The target is a bacterial DUF3224 domain-containing protein, possibly one domain of a longer chain. Its binding site lies mostly on strands, with a short loop at one edge, and the binder is an antibody Fv.

Target sequence: MNAKGTFTIEFRPEPPLDQADGITLARMSGDKRFSGPLEAESAVHMLSARASEHDSAAYVAIERVVGTLGGKRGSFVLVHRGVSDRGQLALTVAVVPDSGTGALRGLSGEMAIAIEDGAHHYDFEYSLPS

Starting Fv: VH: EVQLVESGGGLVQPGGSLRLSCAASGFTVSSFIMHWVRQAPGKGLEWVGWIYLKRGETDYADSVKGRFTISADTSKNTAYLQMNSLRAEDTAVYYCARLDPTGGYWGQGTLVTVSS VL: DIQMTQSPSSLSASVGDRVTITCRASQDVMDLLAWYQQKPGKAPKLLIYSASYLQSGVPSRFSGSGSGTDFTLTISSLQPEDFATYYCQQALYLNRTFGQGTKVEIK

The two are predicted to dock like this:
Amino acid sequence: MNAKGTFTIEFRPEPPLDQADGITLARMSGDKRFSGPLEAESAVHMLSARASEHDSAAYVAIERVVGTLGGKRGSFVLVHRGVSDRGQLALTVAVVPDSGTGALRGLSGEMAIAIEDGAHHYDFEYSLPS
Amino acid sequence: EVQLVESGGGLVQPGGSLRLSCAASGFTVSSFIMHWVRQAPGKGLEWVGWIYLKRGETDYADSVKGRFTISADTSKNTAYLQMNSLRAEDTAVYYCARLDPTGGYWGQGTLVTVSS
Amino acid sequence: DIQMTQSPSSLSASVGDRVTITCRASQDVMDLLAWYQQKPGKAPKLLIYSASYLQSGVPSRFSGSGSGTDFTLTISSLQPEDFATYYCQQALYLNRTFGQGTKVEIK
Repeated sequence: MNAKGTFTIEFRPEPPLDQADGITLARMSGDKRFSGPLEAESAVHMLSARASEHDSAAYVAIERVVGTLGGKRGSFVLVHRGVSDRGQLALTVAVVPDSGTGALRGLSGEMAIAIEDGAHHYDFEYSLPS
Repeated sequence: EVQLVESGGGLVQPGGSLRLSCAASGFTVSSFIMHWVRQAPGKGLEWVGWIYLKRGETDYADSVKGRFTISADTSKNTAYLQMNSLRAEDTAVYYCARLDPTGGYWGQGTLVTVSS
Repeated sequence: DIQMTQSPSSLSASVGDRVTITCRASQDVMDLLAWYQQKPGKAPKLLIYSASYLQSGVPSRFSGSGSGTDFTLTISSLQPEDFATYYCQQALYLNRTFGQGTKVEIK
């Protein structure tokens, strides 16, 4: 099953947890709003590392998404893992196993994220138990 | 369509007060961070402050902190800038704006002149 | 607050010239940097968001690049209507800060 739409995000950076030798470790949160077949809101919590000399970075994030997916109400958790090797990004965003609640119990899937025409676009490939 | 319309500008004496309004349409002010930005004659853009109703938060530039207050009325879909203890250096065109990470929407501005 | 420093503060160029404006942030802002164009008596107009993405309706002669702390706006072939002041603005921190502006004048 597939859901494609957009989201907005407002970041809330925190003071660096550690900053030395051109390396920054930081915590950041954000407020997200999803539109389309996924109509939901989330608070995302991120932990990041940035090596500023060559523009390399990594982040992990957890977000609880609450709302409707294809008309089914519930919640689920997404886990992000991103690594940028001198600007080349490898990103995975996946549903945490057994995190689905309500009508989304048993949800599994992966989400791709892209910026197009002034918006963040999601492409969510997912499965629900029959 | 996102639209922002400022009003309430005018001439005021130093030490006076003025309240600006920002009527929004095409979105709900409670769902987005609303910014005020000003521009003194012949000068650059200066961020003034923001309100985030969803979290009940505000913040202000040091130059106006303690004198200016941002509020909003969700029933009117309108943000406000209350300016107190006005000084000559507060003379500017005042814009309300949505300065989203991937978007920027501005009103046409309203002129505030602080002069004796 | 994050300090944004633009260079140059002004420039003069002829129609058809390539124009480059730079912006430096005092801290890492990721790619969350916007470029605005402002003409006299008008509100700022968004040209570029997220460092390199062209806003809908903006001519393709405008482009942006950079990440972290160093950013560039380029006009590949200056047109008479590009006579304006240009501002960078960081969008990572909620206290949105602007560069001082770059005035582009047609020779």

Numbering is sequential along each chain. Binder residues are marked VH or VL, and unmarked residues are the target's. The site includes T8 to P13, a charged patch (D31, R33, E41), R50, and I115 to H120. Structures and outcomes alike come from computational prediction, not measurement.

Round 1. What does VH E57T + VL D28T + VL L92G + VL R96S do to the starting design?

Result: Predicted affinity is far lower, and the model cannot place the antibody reliably. Before mutation, VH E57, VL D28 and VL R96 form salt bridges with R12, R50 and E10, while VL L92 rests on F11 and P13. The replacements are small and uncharged, but their individual costs cannot be separated.

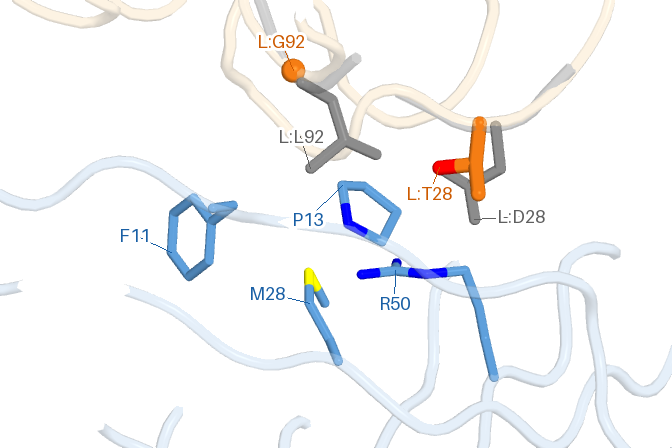
VL L92G and VL D28T overlaid on the earlier pose near F11, P13, M28 and R50, with old side chains gray, new ones orange and target residues blue. Each close-up shows one of several predicted models, with close polar atoms joined by dashes; the description keeps to bonds found in a majority of the models.

Round 2. How does VL L32Y, in CDR-L1, fare?

Result: It is predicted to be strongly deleterious. The leucine lies against F11, and with tyrosine no dependable pose emerges. The larger, more rigid side chain may not fit there.

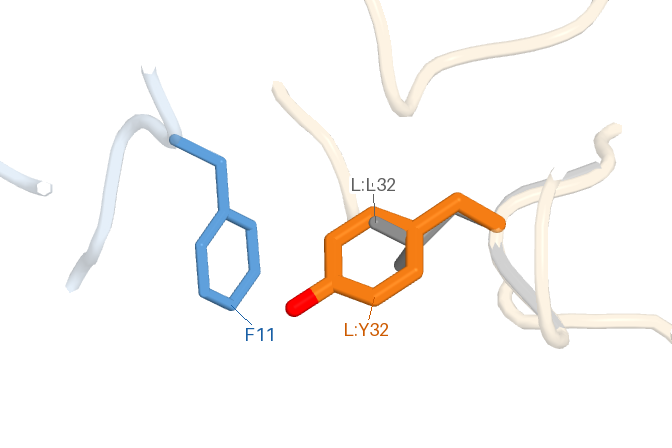
VL L32Y overlaid on the earlier pose beside F11.

Round 3. What about VH R55S + VL D28Y + VL M30A + VL Y49F?

Result: This is a large predicted loss, with the binding mode left uncertain. The set removes the charges pairing VH R55 with D31 and VL D28 with R50, and shortens VL M30, which grazes M28. Framework residue VL Y49 also loses its hydroxyl, the likely source of its hydrogen bond to the G118 backbone.

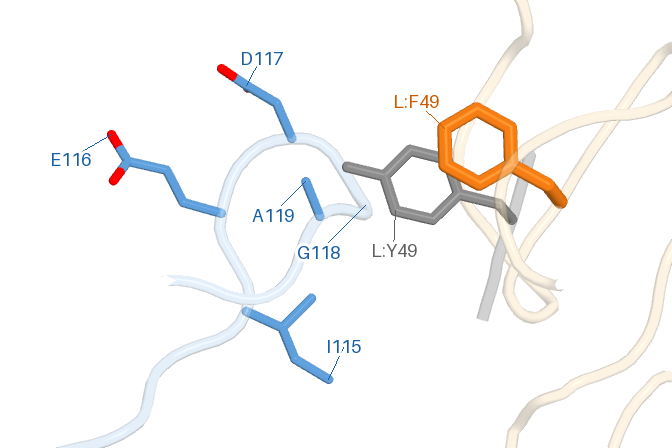
VL Y49F beside I115 to A119.

Round 4. What follows from VH P101D, in CDR-H3?

Result: Predicted affinity is higher, and this becomes the working design. Proline sits against E10, whereas aspartate contacts F11 and H120 and hydrogen-bonds to the histidine. Neighbouring VH T102 also gains contact with I115. The gain plausibly comes from a polar side chain that can partner H120, as proline cannot.

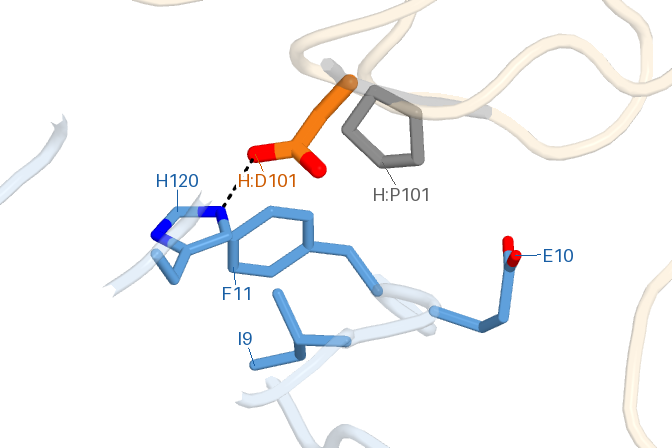
VH P101D with I9, E10, F11 and H120.

Round 5. How does VH S31F + VH K54R + VL L32I compare?

Result: It outperforms the working design in silico, and all three mutations are kept. In CDR-H2, VH R54 trades lysine's salt bridge to E41 for packing against D31 and E41 and hydrogen bonds to the K32 and S42 backbones, a role suited to its broad guanidinium group. VH F31 offers R33 a ring in place of serine, and VL I32 preserves the aliphatic contact with F11. No single mutation can take the credit.

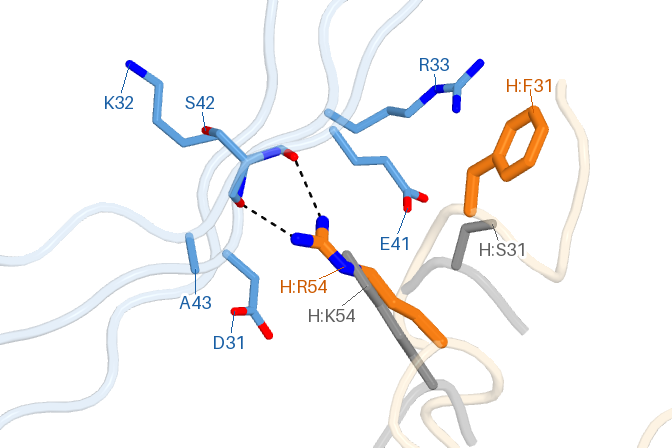
VH K54R and VH S31F near D31, K32, R33, E41, S42 and A43.

Round 6. And VH I33V + VH Y52F + VH D100E + VL R96K?

Result: The set is predicted to be beneficial and joins the working design. VH V33 still touches E10, and VL K96 keeps the salt bridge to it. VH F52 stays against D31 but gives up tyrosine's hydrogen bond. The longer VH E100 reaches T8, though it remains near the like-charged E10. Nearby, VH F32 gains contact with R33. These conservative changes may collectively refine the fit.

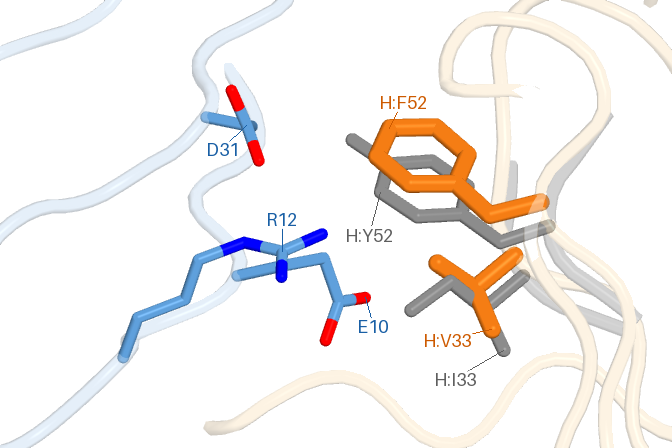
VH Y52F and VH I33V with E10, R12 and D31.

Round 7. What happens with VH F31L + VH E100F + VH T102P?

Result: Predicted affinity falls sharply. The antibody shifts, VH L31 loses the R33 contact, and VH F100 moves from T8 to F11. VH T102 lies against I115, G118 and H120 and hydrogen-bonds to the G118 backbone, whereas its replacement touches T8. Proline donates no hydrogen bond and may reshape CDR-H3, though it is not tested alone.

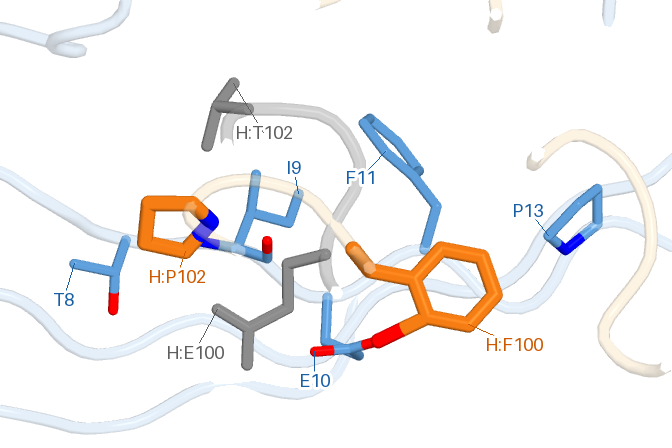
VH T102P and VH E100F near T8 to F11 and P13, with the old binder overlaid on the new pose.

Round 8. What does VL L92G, in CDR-L3, do by itself?

Result: It underperforms in silico. Leucine covers F11 and P13, which glycine hardly reaches. New contacts from VL M30 to P13 and VL L94 to R12 evidently do not compensate, suggesting that this nonpolar patch needs a side chain over it.

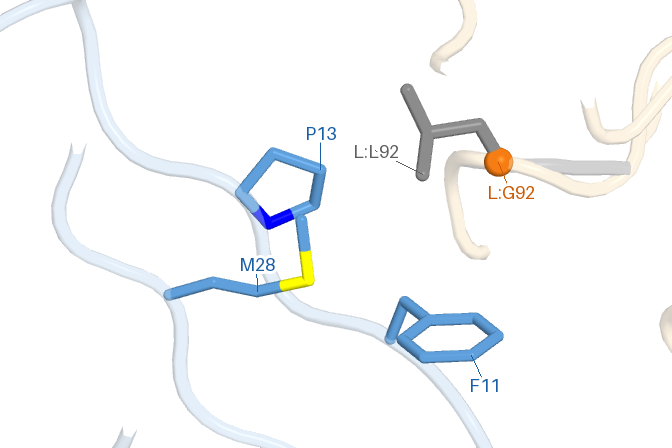
VL L92G with F11, P13 and M28.

Round 9. Where does VH R54E + VH R98K + VH D101T + VL L94I lead?

Result: A large predicted loss follows. VH R54, which forms salt bridges with D31 and E41 in the working design, becomes an acid that probably repels them. VH T101 loses the hydrogen bond to H120, and VH K98 loses a marginal contact with T8. In the shifted pose VL I94 still touches E10 and gains a backbone hydrogen bond with F11, apparently too little to offset the rest.

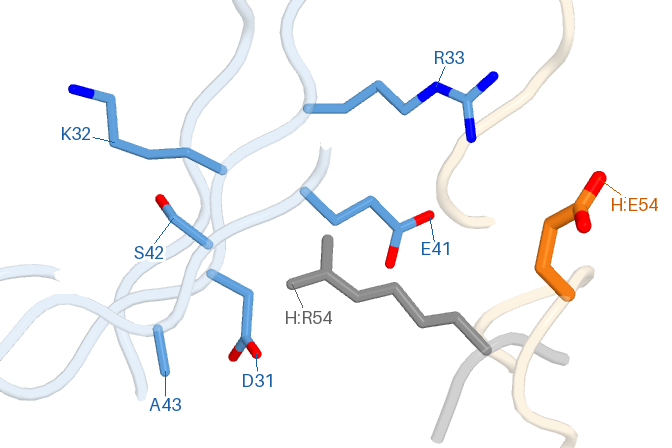
VH R54E near D31 to R33 and E41 to A43.

Round 10. What is the effect of VH F31H + VH R54S + VL L94M?

Result: The combination is predicted to be neutral and is not kept. VH H31 maintains a ring against R33, but VH S54 makes no lasting contact and VL M94 only brushes E10. The contacts do not explain why this costs so little, and they evidently overstate the need for arginine at VH 54.

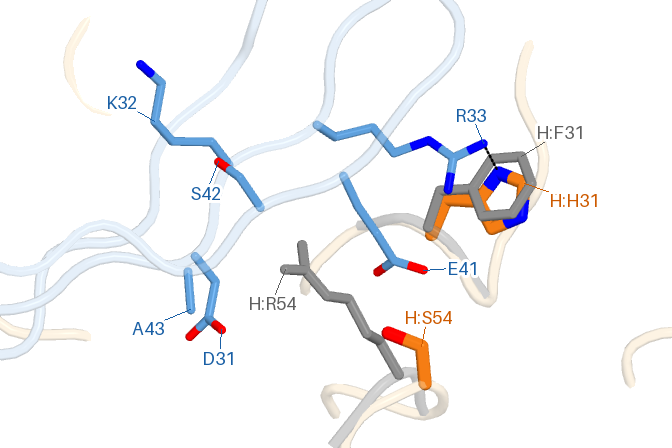
VH R54S and VH F31H near D31 to R33 and E41 to A43.

Round 11. What comes of VL S56E, in CDR-L2?

Result: Predicted affinity is essentially unchanged, so serine stays. It only skims D117, and glutamate finds no stable partner. The position is probably too peripheral for the added charge to matter.

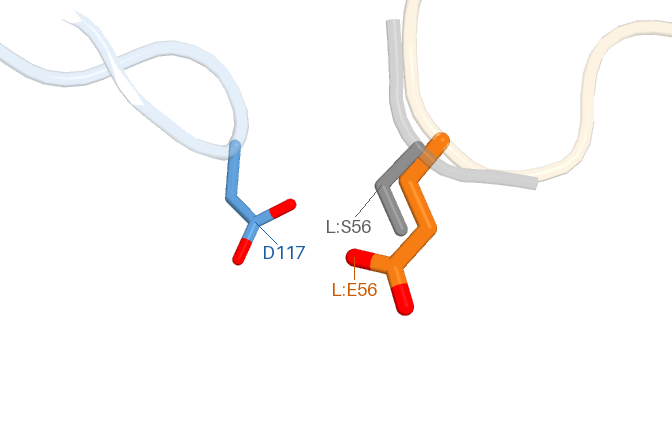
VL S56E beside D117.

Round 12. How does VH F52N, in CDR-H2, perform?

Result: Predicted affinity is lower. The smaller asparagine scarcely reaches D31, where phenylalanine packs. VH R54 also loses its salt bridge to D31, and VH F32 its contact with R33, although VH R55 gains packing. The ring may help position its neighbours.

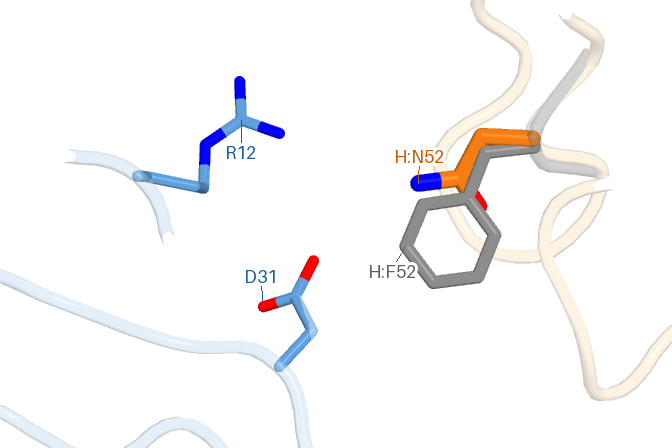
VH F52N with R12 and D31.

Round 13. What about VH F52H + VH R54I + VH R98Y + VL Y49I?

Result: These underperform badly in silico, yielding no trustworthy pose. The set alters the ring against D31, removes the charge facing D31 and E41, and puts tyrosine at the base of CDR-H3. It also takes away the VL Y49 ring that lies on I115 and G118. Any of these could contribute.

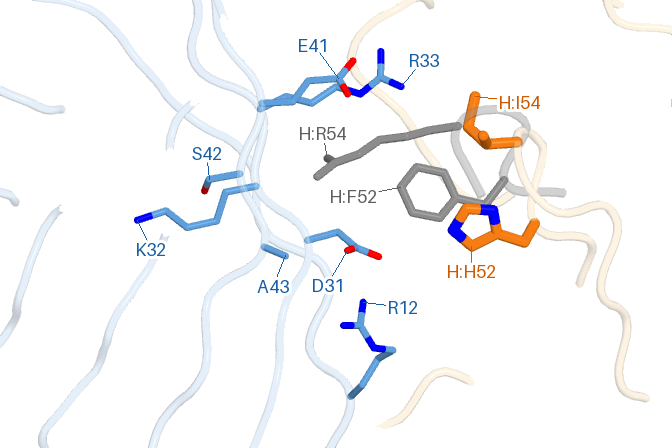
VH R54I and VH F52H near R12, D31 to R33 and E41 to A43.

Round 14. How does VH R98N + VH D101Y + VL Y49W + VL L94D fare?

Result: The set is predicted to be highly deleterious, and its placement is unresolved. Larger rings replace VH D101, beside H120, and VL Y49, beside G118, while VL D94 puts an acid where leucine meets E10. Crowding and repulsion are both plausible. VH R98 has only a faint contact with T8 to lose.

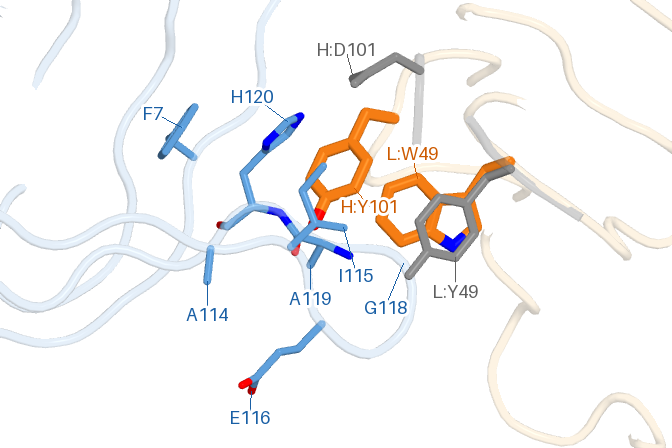
VH D101Y and VL Y49W overlaid on the earlier pose near F7, A114 to E116 and G118 to H120.

Round 15. What does VH R54Y + VL Q55Y + VL L92W + VL Y93K bring?

Result: Predicted affinity is much lower. VH Y54 touches E41 without arginine's salt bridges or backbone hydrogen bonds. Yet VL Y55 settles against G118, VL W92 extends from F11 and P13 to M28, and VL K93 still meets P13. Since round 10 tolerates losing the arginine, these contacts do not account for so large a drop.

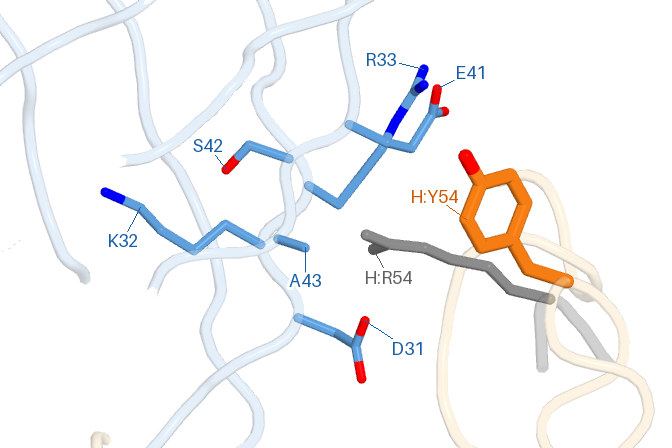
VH R54Y near D31 to R33 and E41 to A43.

Round 16. What happens with VH F52N + VH R54S + VL L94M + VL K96R?

Result: The outcome is a predicted loss. Neither VH N52 nor VH S54 holds on to the target, while VL M94 keeps the contact with E10 and VL R96 the salt bridge. VH F52N is the likeliest cause, since it also underperforms alone.

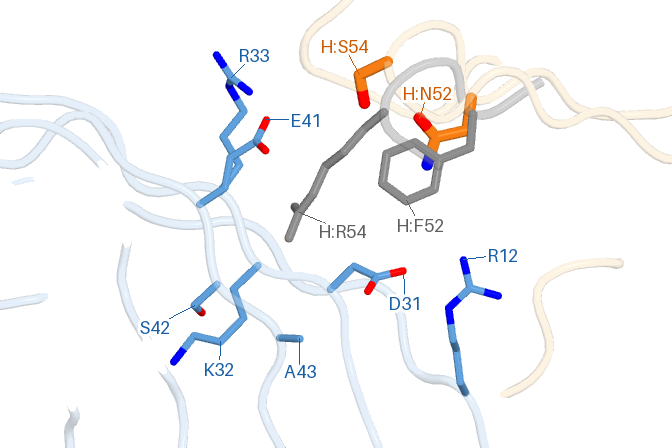
VH R54S and VH F52N near R12, D31 to R33 and E41 to A43.

The best design is the one from round 6, which carries the mutations of rounds 4, 5 and 6. Its modelled interface is confident, and it far outperforms the start in silico.

Final Fv: VH: EVQLVESGGGLVQPGGSLRLSCAASGFTVSFFVMHWVRQAPGKGLEWVGWIFLRRGETDYADSVKGRFTISADTSKNTAYLQMNSLRAEDTAVYYCARLEDTGGYWGQGTLVTVSS VL: DIQMTQSPSSLSASVGDRVTITCRASQDVMDILAWYQQKPGKAPKLLIYSASYLQSGVPSRFSGSGSGTDFTLTISSLQPEDFATYYCQQALYLNKTFGQGTKVEIK

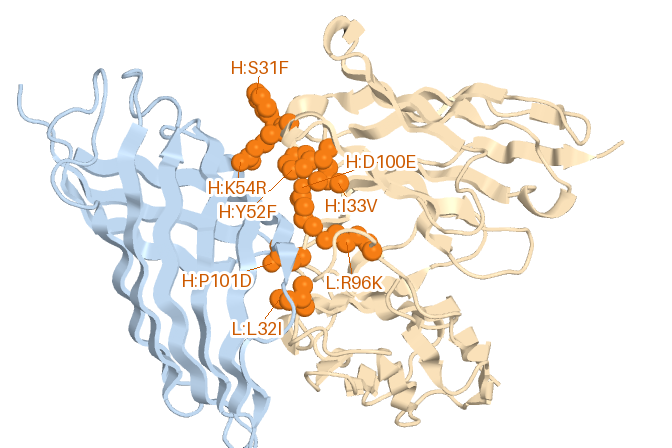
The final complex, with the target pale blue, the binder pale orange and side chains that differ from the start as orange spheres.

What, then, does this target want? The predictions favor aspartate at VH 101 to partner H120, an aromatic ring at VH 52 against D31, and aliphatic side chains at VL 32 over F11 and VL 92 over F11 and P13. Single mutations support each of these.

With less direct evidence, they favor a ring at VH 31 against R33, and VH T102 and VL Y49 to hydrogen-bond with the G118 backbone. They also favor complementary charges: bases at VL 96 for E10 and VH 55 for D31, and acids at VH 57 for R12 and VL 28 for R50. Arginine suits VH 54 but appears replaceable.

The predictions argue against tyrosine at VL 32, glycine at VL 92, asparagine at VH 52 and removing several salt bridges together. An acid at VH 54 and proline at VH 102 are also suspect, though each is tested only alongside other mutations.